Fitting a nanobody to a helix and strand site on a Chloroflexota protein

The site on this reverse transcriptase-like protein from a Chloroflexota bacterium poses a mixed chemical problem. Greasy side chains lie among charged ones, where helices meet a strand, so a binder must cover hydrophobic surface without leaving nearby polar groups short of partners. Every structure and outcome here is computed, with effects on binding inferred from predicted complexes rather than measured.

Target sequence: MIEITLVFEGGSRGNPGAGFGRYAIIKGNQRTVTHLEFGGTMTTPEAEYDTLITALETLVHQERASETALTIQGSSQLVVNQLKGIWRTREVRLRHRFDRVSDLLGQFRSVRLSRIPRERVTRLLKH

Starting nanobody: QVQLAESGGGLVQPGGSLRLSCSASGGKFSRYDMGWYRQAPGKQRELVASIHRLFSDDTNYADSVKGRFTISRDNVEKRVYLEMNNLKPEDTAVYYCNAERGTLDYWGQGTQVTVSS

Numbering runs sequentially along each chain, not by an antibody scheme. At the start, the nanobody's CDR2 loop, including His52 through Asp57, meets the target's helices and strand. Lys28 in CDR1 pairs with target Asp103, while framework residues Asp74, Asn75 and Val76 gather around target Arg109. Each variant edits the incumbent, the best nanobody so far, and is compared with it.

1. D57G removes a CDR2 side chain that rests against target Arg112. The modelled interface improves, and this variant becomes the incumbent. Gly57 only grazes target Val111 and Arg112, and binder Ser56 loses one hydrogen bond, but binder Asp58 gains a salt bridge to target Lys84. Glycine's flexibility may let the loop settle differently.

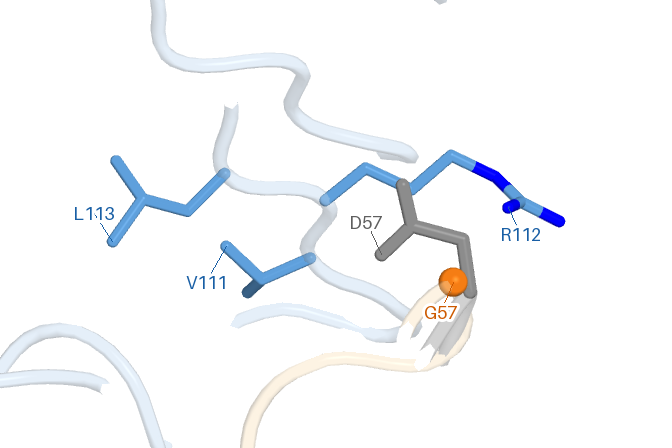
D57G beside target Val111, Arg112 and Leu113, with the old side chain gray, the new one orange and target residues blue. Each close-up shows one of several predicted models, with close polar atoms joined by dashes; the text counts only contacts that most of the models share.

2. K28R/F55M/D58E alters two salt bridges, from Lys28 to target Asp103 and from Asp58 to target Lys84, along with Phe55, which nestles among target Leu83, Lys84, Leu105, Val111 and Leu113. The modelled interface deteriorates sharply, and no reliable binding arrangement emerges. Both charges are preserved, making the lost ring a natural suspect, but the edits cannot be separated.

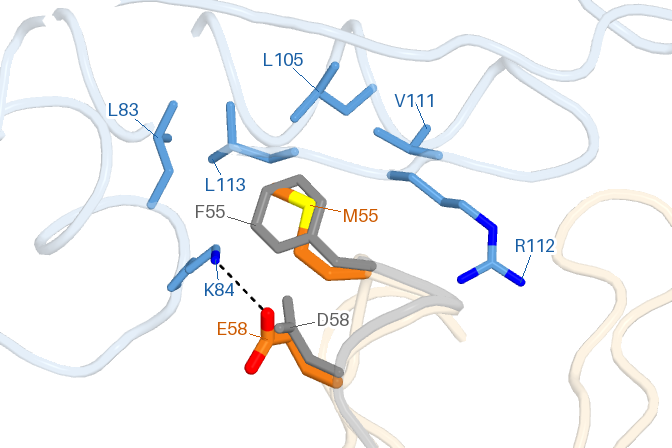
F55M and D58E with target Leu83, Lys84, Leu105 and Leu113.

3. L54D/S56D/G57V replaces Leu54, which lies against target Ser102 and Leu105, Ser56, whose backbone bonds to target Val111, and the barely engaged Gly57. A severe deterioration follows, leaving the modelled nanobody without a dependable placement. Burying new carboxylates near hydrophobic surface is probably costly, and valine may also constrain the loop.

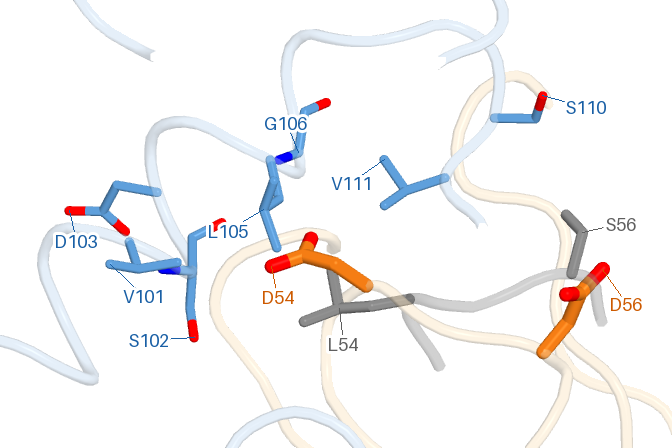
L54D and S56D near target Ser102, Leu105 and Val111.

4. D58F puts a ring in place of the aspartate that touches target Lys84 and pairs with its charge. The modelled interface deteriorates greatly. Phe58 still leans on the lysine, but that contact apparently cannot repay the lost salt bridge in this loop.

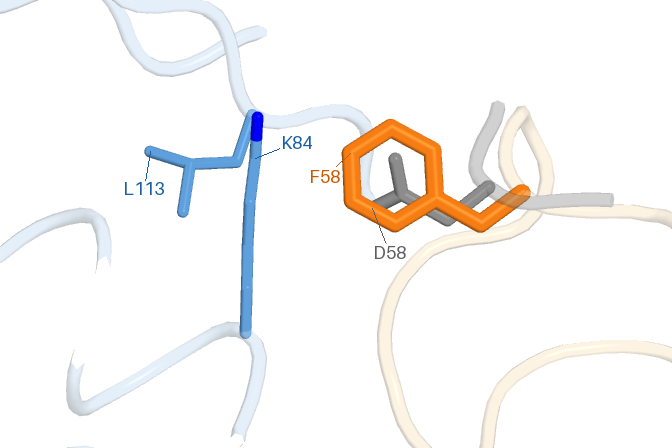
D58F with target Lys84 and Leu113.

5. G57N/R101E/D105E changes the lightly contacting Gly57 and two CDR3 residues that have no steady hold on the target. The modelled interface improves, and all three edits are kept. Asn57 lies against target Arg112 and hydrogen bonds to Ser114 and the Leu113 backbone. Binder Arg53 gains a bond to target Ser102, Ser56 recovers its lost bond, and Asp58 gives up its salt bridge. A closer fit to the strand is a plausible explanation, although the CDR3 edits, still out of contact, may contribute.

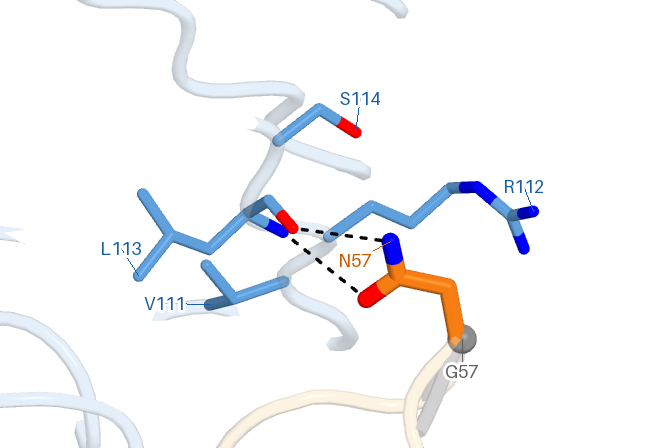
G57N along target Val111, Arg112, Leu113 and Ser114.

6. R53K/L54R/S56A edits the residues that bond to target Ser102, cover Leu105 and bond twice to Val111, respectively. Here the modelled interface deteriorates markedly. Lys53 finds no steady partner, and Ala56 keeps only the bond between backbones. Arg54 touches target Ser102 and bonds to the Leu83 backbone but leaves Leu105. The combined losses probably outweigh that new bond.

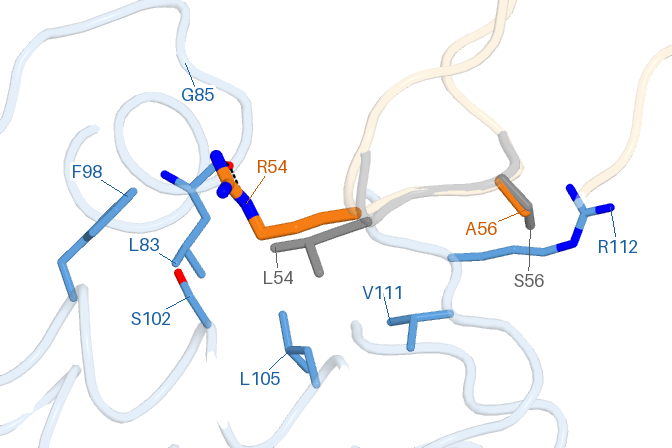
L54R and S56A near target Leu83, Ser102, Leu105 and Val111.

7. L54F/E101R enlarges the leucine resting on target Ser102 and Leu105 and restores the original arginine at a noncontacting CDR3 position. The modelled interface deteriorates. Phe54 keeps both contacts, but binder Arg53 loses its bond to target Ser102, and binder Arg31 replaces Lys28 as the partner of target Asp103. The ring may displace its neighbours, though the charge reversal could also matter.

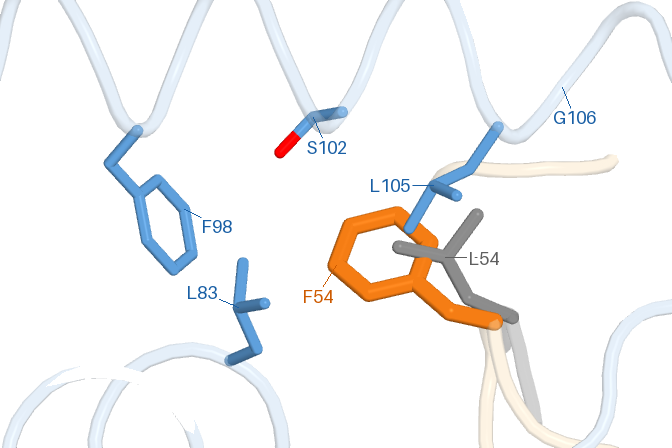
L54F near target Phe98, Ser102 and Leu105.

8. D58F/E100R replaces Asp58, which now only brushes target Lys84, and Glu100, a CDR3 residue without a steady contact. The modelled interface improves, giving a new incumbent with both edits. Phe58 spans target Lys84 and Leu113, while Phe55 lets go of the lysine and Arg100 makes no lasting contact. Unlike in variant 4, the ring has no salt bridge to displace and reaches the leucine. That may explain the reversal, but the share due to E100R is unknown.

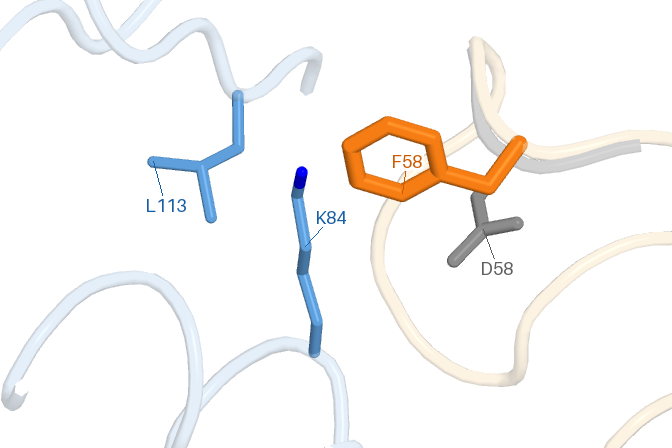
D58F beside target Lys84 and Leu113.

9. L54Y alone tests the leucine that covers target Ser102 and Leu105. The result is a deterioration of the modelled interface. Tyr54 retains both contacts and hydrogen bonds to the serine, while binder Arg53 loses its own bond there. Since phenylalanine accompanied the same loss, ring bulk seems a likelier cause than the hydroxyl.

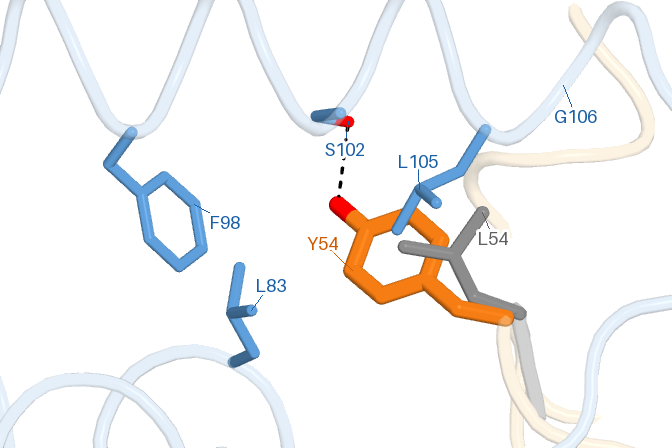
L54Y near target Phe98, Ser102 and Leu105.

10. F58I exchanges the ring lying across target Lys84 and Leu113 for a branched aliphatic group. The modelled interface is essentially unchanged, and the incumbent stays. Ile58 touches only the lysine, suggesting that neither aromaticity nor the leucine contact is essential here.

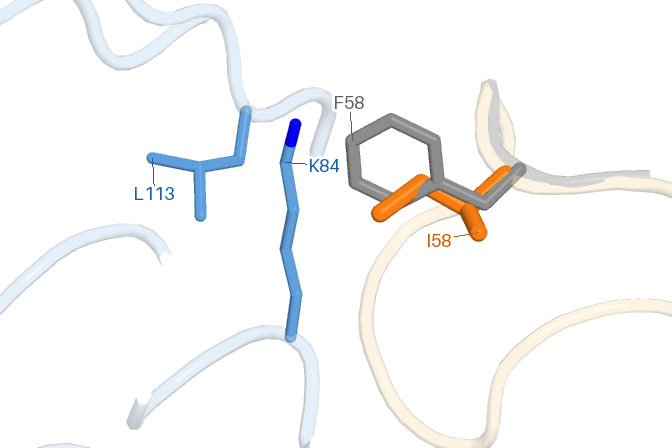
F58I with target Lys84 and Leu113.

11. N57Y/F58Y replaces Asn57, which touches target Arg112 and bonds to the Leu113 backbone, and adds a hydroxyl to the ring on target Lys84 and Leu113. The modelled interface deteriorates drastically, with no trustworthy pose. Tyrosine may be too large at position 57, though either edit could be responsible.

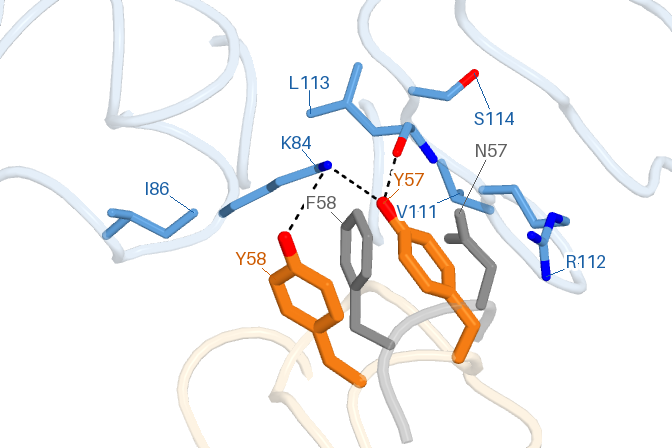
N57Y and F58Y near target Lys84, Arg112 and Leu113.

12. H52D/F55Y/S56H changes His52, which touches target Lys84 and bonds to its backbone, Phe55 in the target's hydrophobic patch, and Ser56 at target Val111. The modelled interface suffers a large deterioration. Asp52 scarcely reaches the lysine despite its complementary charge. Tyr55 keeps the ring contacts and bonds to the target's Leu83 backbone, while His56 touches target Ser110 and Arg112 but keeps only one bond to Val111. The lost anchors may count for more than the additions.

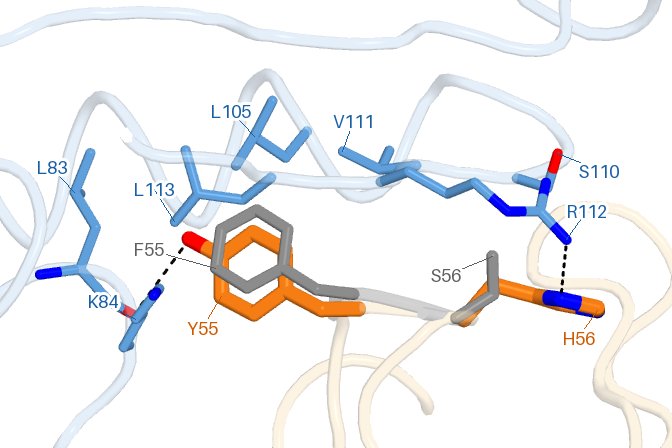
F55Y and S56H among target Leu83, Leu105, Ser110, Val111 and Arg112.

13. L54M/N57S alters the leucine on target Ser102 and Leu105 and the asparagine at target Arg112 and Leu113. Despite the modest chemical changes, the modelled interface deteriorates steeply. Met54 additionally reaches target Leu83 and Phe98, and Ser57 preserves the strand contacts. Binder Arg53 again loses its bond to target Ser102, but the contacts hardly explain so large a decline.

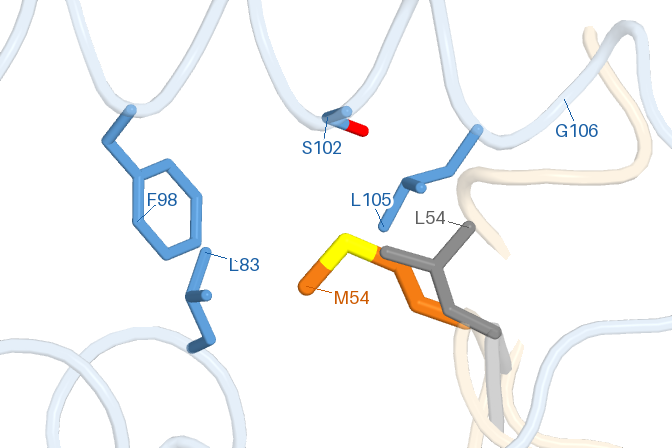
L54M among target Leu83, Phe98, Ser102 and Leu105.

14. N57D puts a charge on the side chain that touches target Arg112 and bonds to the Leu113 backbone. The modelled interface deteriorates. Asp57 keeps both contacts but forms no salt bridge with the arginine. Binder Phe58 shifts from target Leu113 to Ile86, and Phe55 regains target Lys84. A partly buried charge may be less comfortable here than a neutral amide.

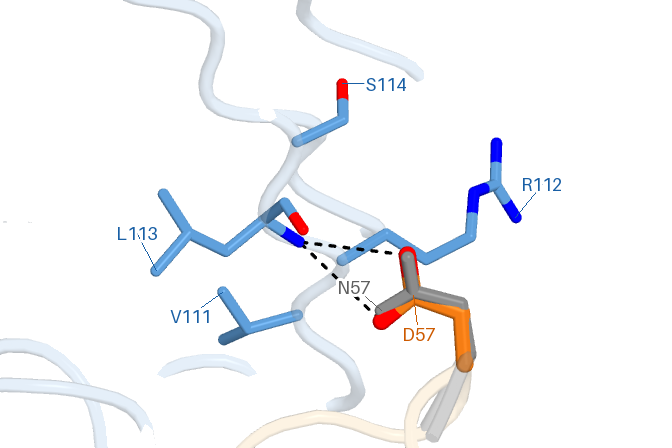
N57D along target Val111, Arg112, Leu113 and Ser114.

15. S30I/F55V enlarges a CDR1 serine that skims target Gly106 and shrinks the ring seated among target Leu83, Leu105, Val111 and Leu113. The deterioration of the modelled interface is large. Ile30 settles onto the glycine, but Val55 reaches only Leu113. Binder Arg53, Leu54 and Phe58 each lose a contact too, suggesting that the ring helps seat the whole loop, although F55V is not tested alone.

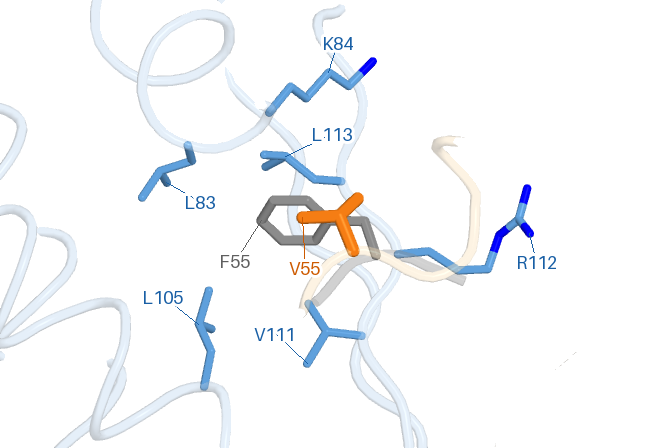
F55V with target Leu83, Leu105, Val111 and Leu113.

16. R53S/F55Y/N57D changes the arginine bonded to target Ser102, the ring in the hydrophobic patch and the asparagine on the target's strand. The modelled interface deteriorates substantially. Ser53 has no steady partner, Tyr55 adds target Lys84 and a bond to the Leu83 backbone, and Asp57 keeps its contacts as Phe58 again moves to target Ile86. N57D alone costs less, so the other edits probably add to the damage.

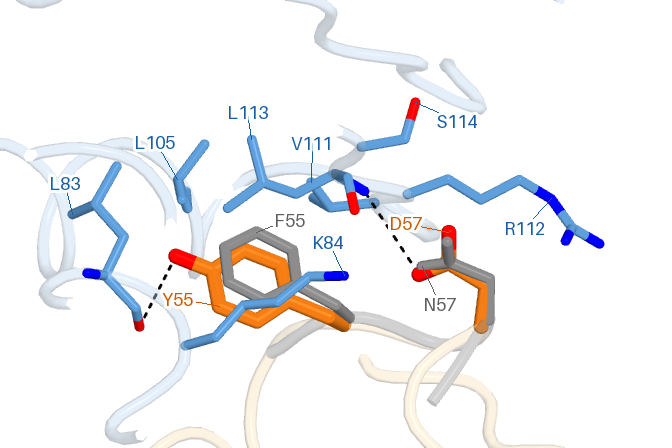
F55Y and N57D near target Leu83, Lys84, Arg112 and Leu113.

17. K28E/N57W reverses the charge facing target Asp103 and places a bulky ring where asparagine meets target Arg112 and Leu113. The modelled interface deteriorates heavily, and the nanobody's position becomes uncertain. Charge repulsion and crowding at the strand are both plausible causes.

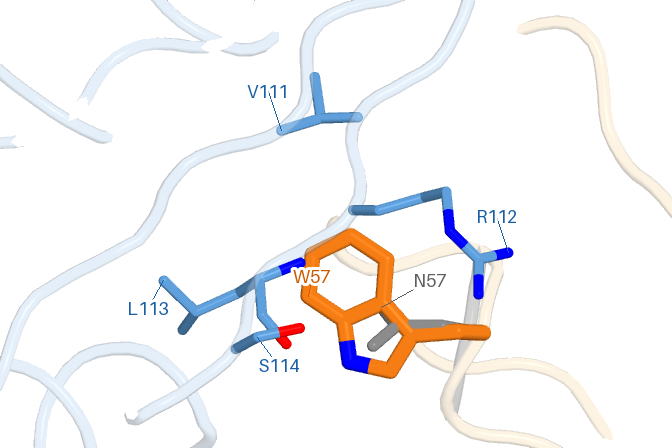
N57W, with the variant laid onto the earlier design's pose, beside target Val111, Arg112, Leu113 and Ser114.

The best design overall is variant 8, which carries D57N/D58F/E100R/R101E/D105E relative to the start. Its interface is predicted with confidence and is greatly improved over the starting model.

Final nanobody: QVQLAESGGGLVQPGGSLRLSCSASGGKFSRYDMGWYRQAPGKQRELVASIHRLFSNFTNYADSVKGRFTISRDNVEKRVYLEMNNLKPEDTAVYYCNAREGTLEYWGQGTQVTVSS

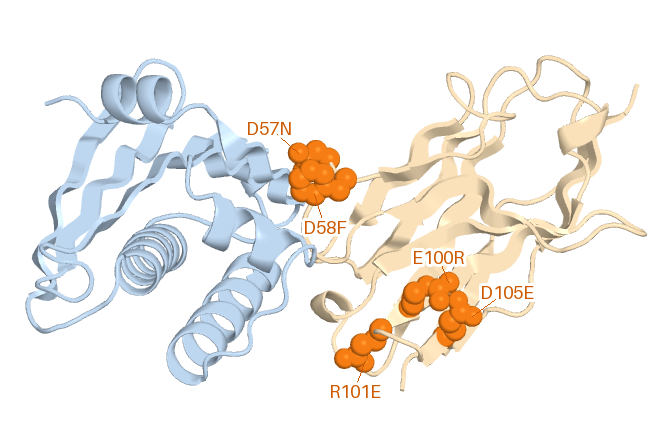
The whole final complex, with the target pale blue, the binder pale orange and side chains that differ from the start as orange spheres.

For this target, the predictions favor a CDR2 with a hydrophobic centre and well-placed hydrogen bonds around it. Binder Phe55 fills the patch formed by target Leu83, Leu105, Val111 and Leu113, with Leu54 alongside. Ser56 and a small, neutral Asn57 bond to the target's strand backbone. Position 58 accepts phenylalanine or isoleucine against target Lys84 once its salt bridge is gone. Around this core, the favored design keeps His52 at target Lys84, Arg53 at target Ser102, a positive charge facing target Asp103, and framework Asp74, Asn75 and Val76 at target Arg109. The CDR3 edits make no steady contacts, and their value is unresolved.

The predictions disfavor tyrosine at binder position 54 and aspartate at 57, each tested alone. Combined edits also caution against other replacements for Leu54, changes to Phe55 or Ser56, and large rings at 57. Extra contacts offer no assurance of a better modelled interface, especially when they come at the cost of a neighbour's hydrogen bond.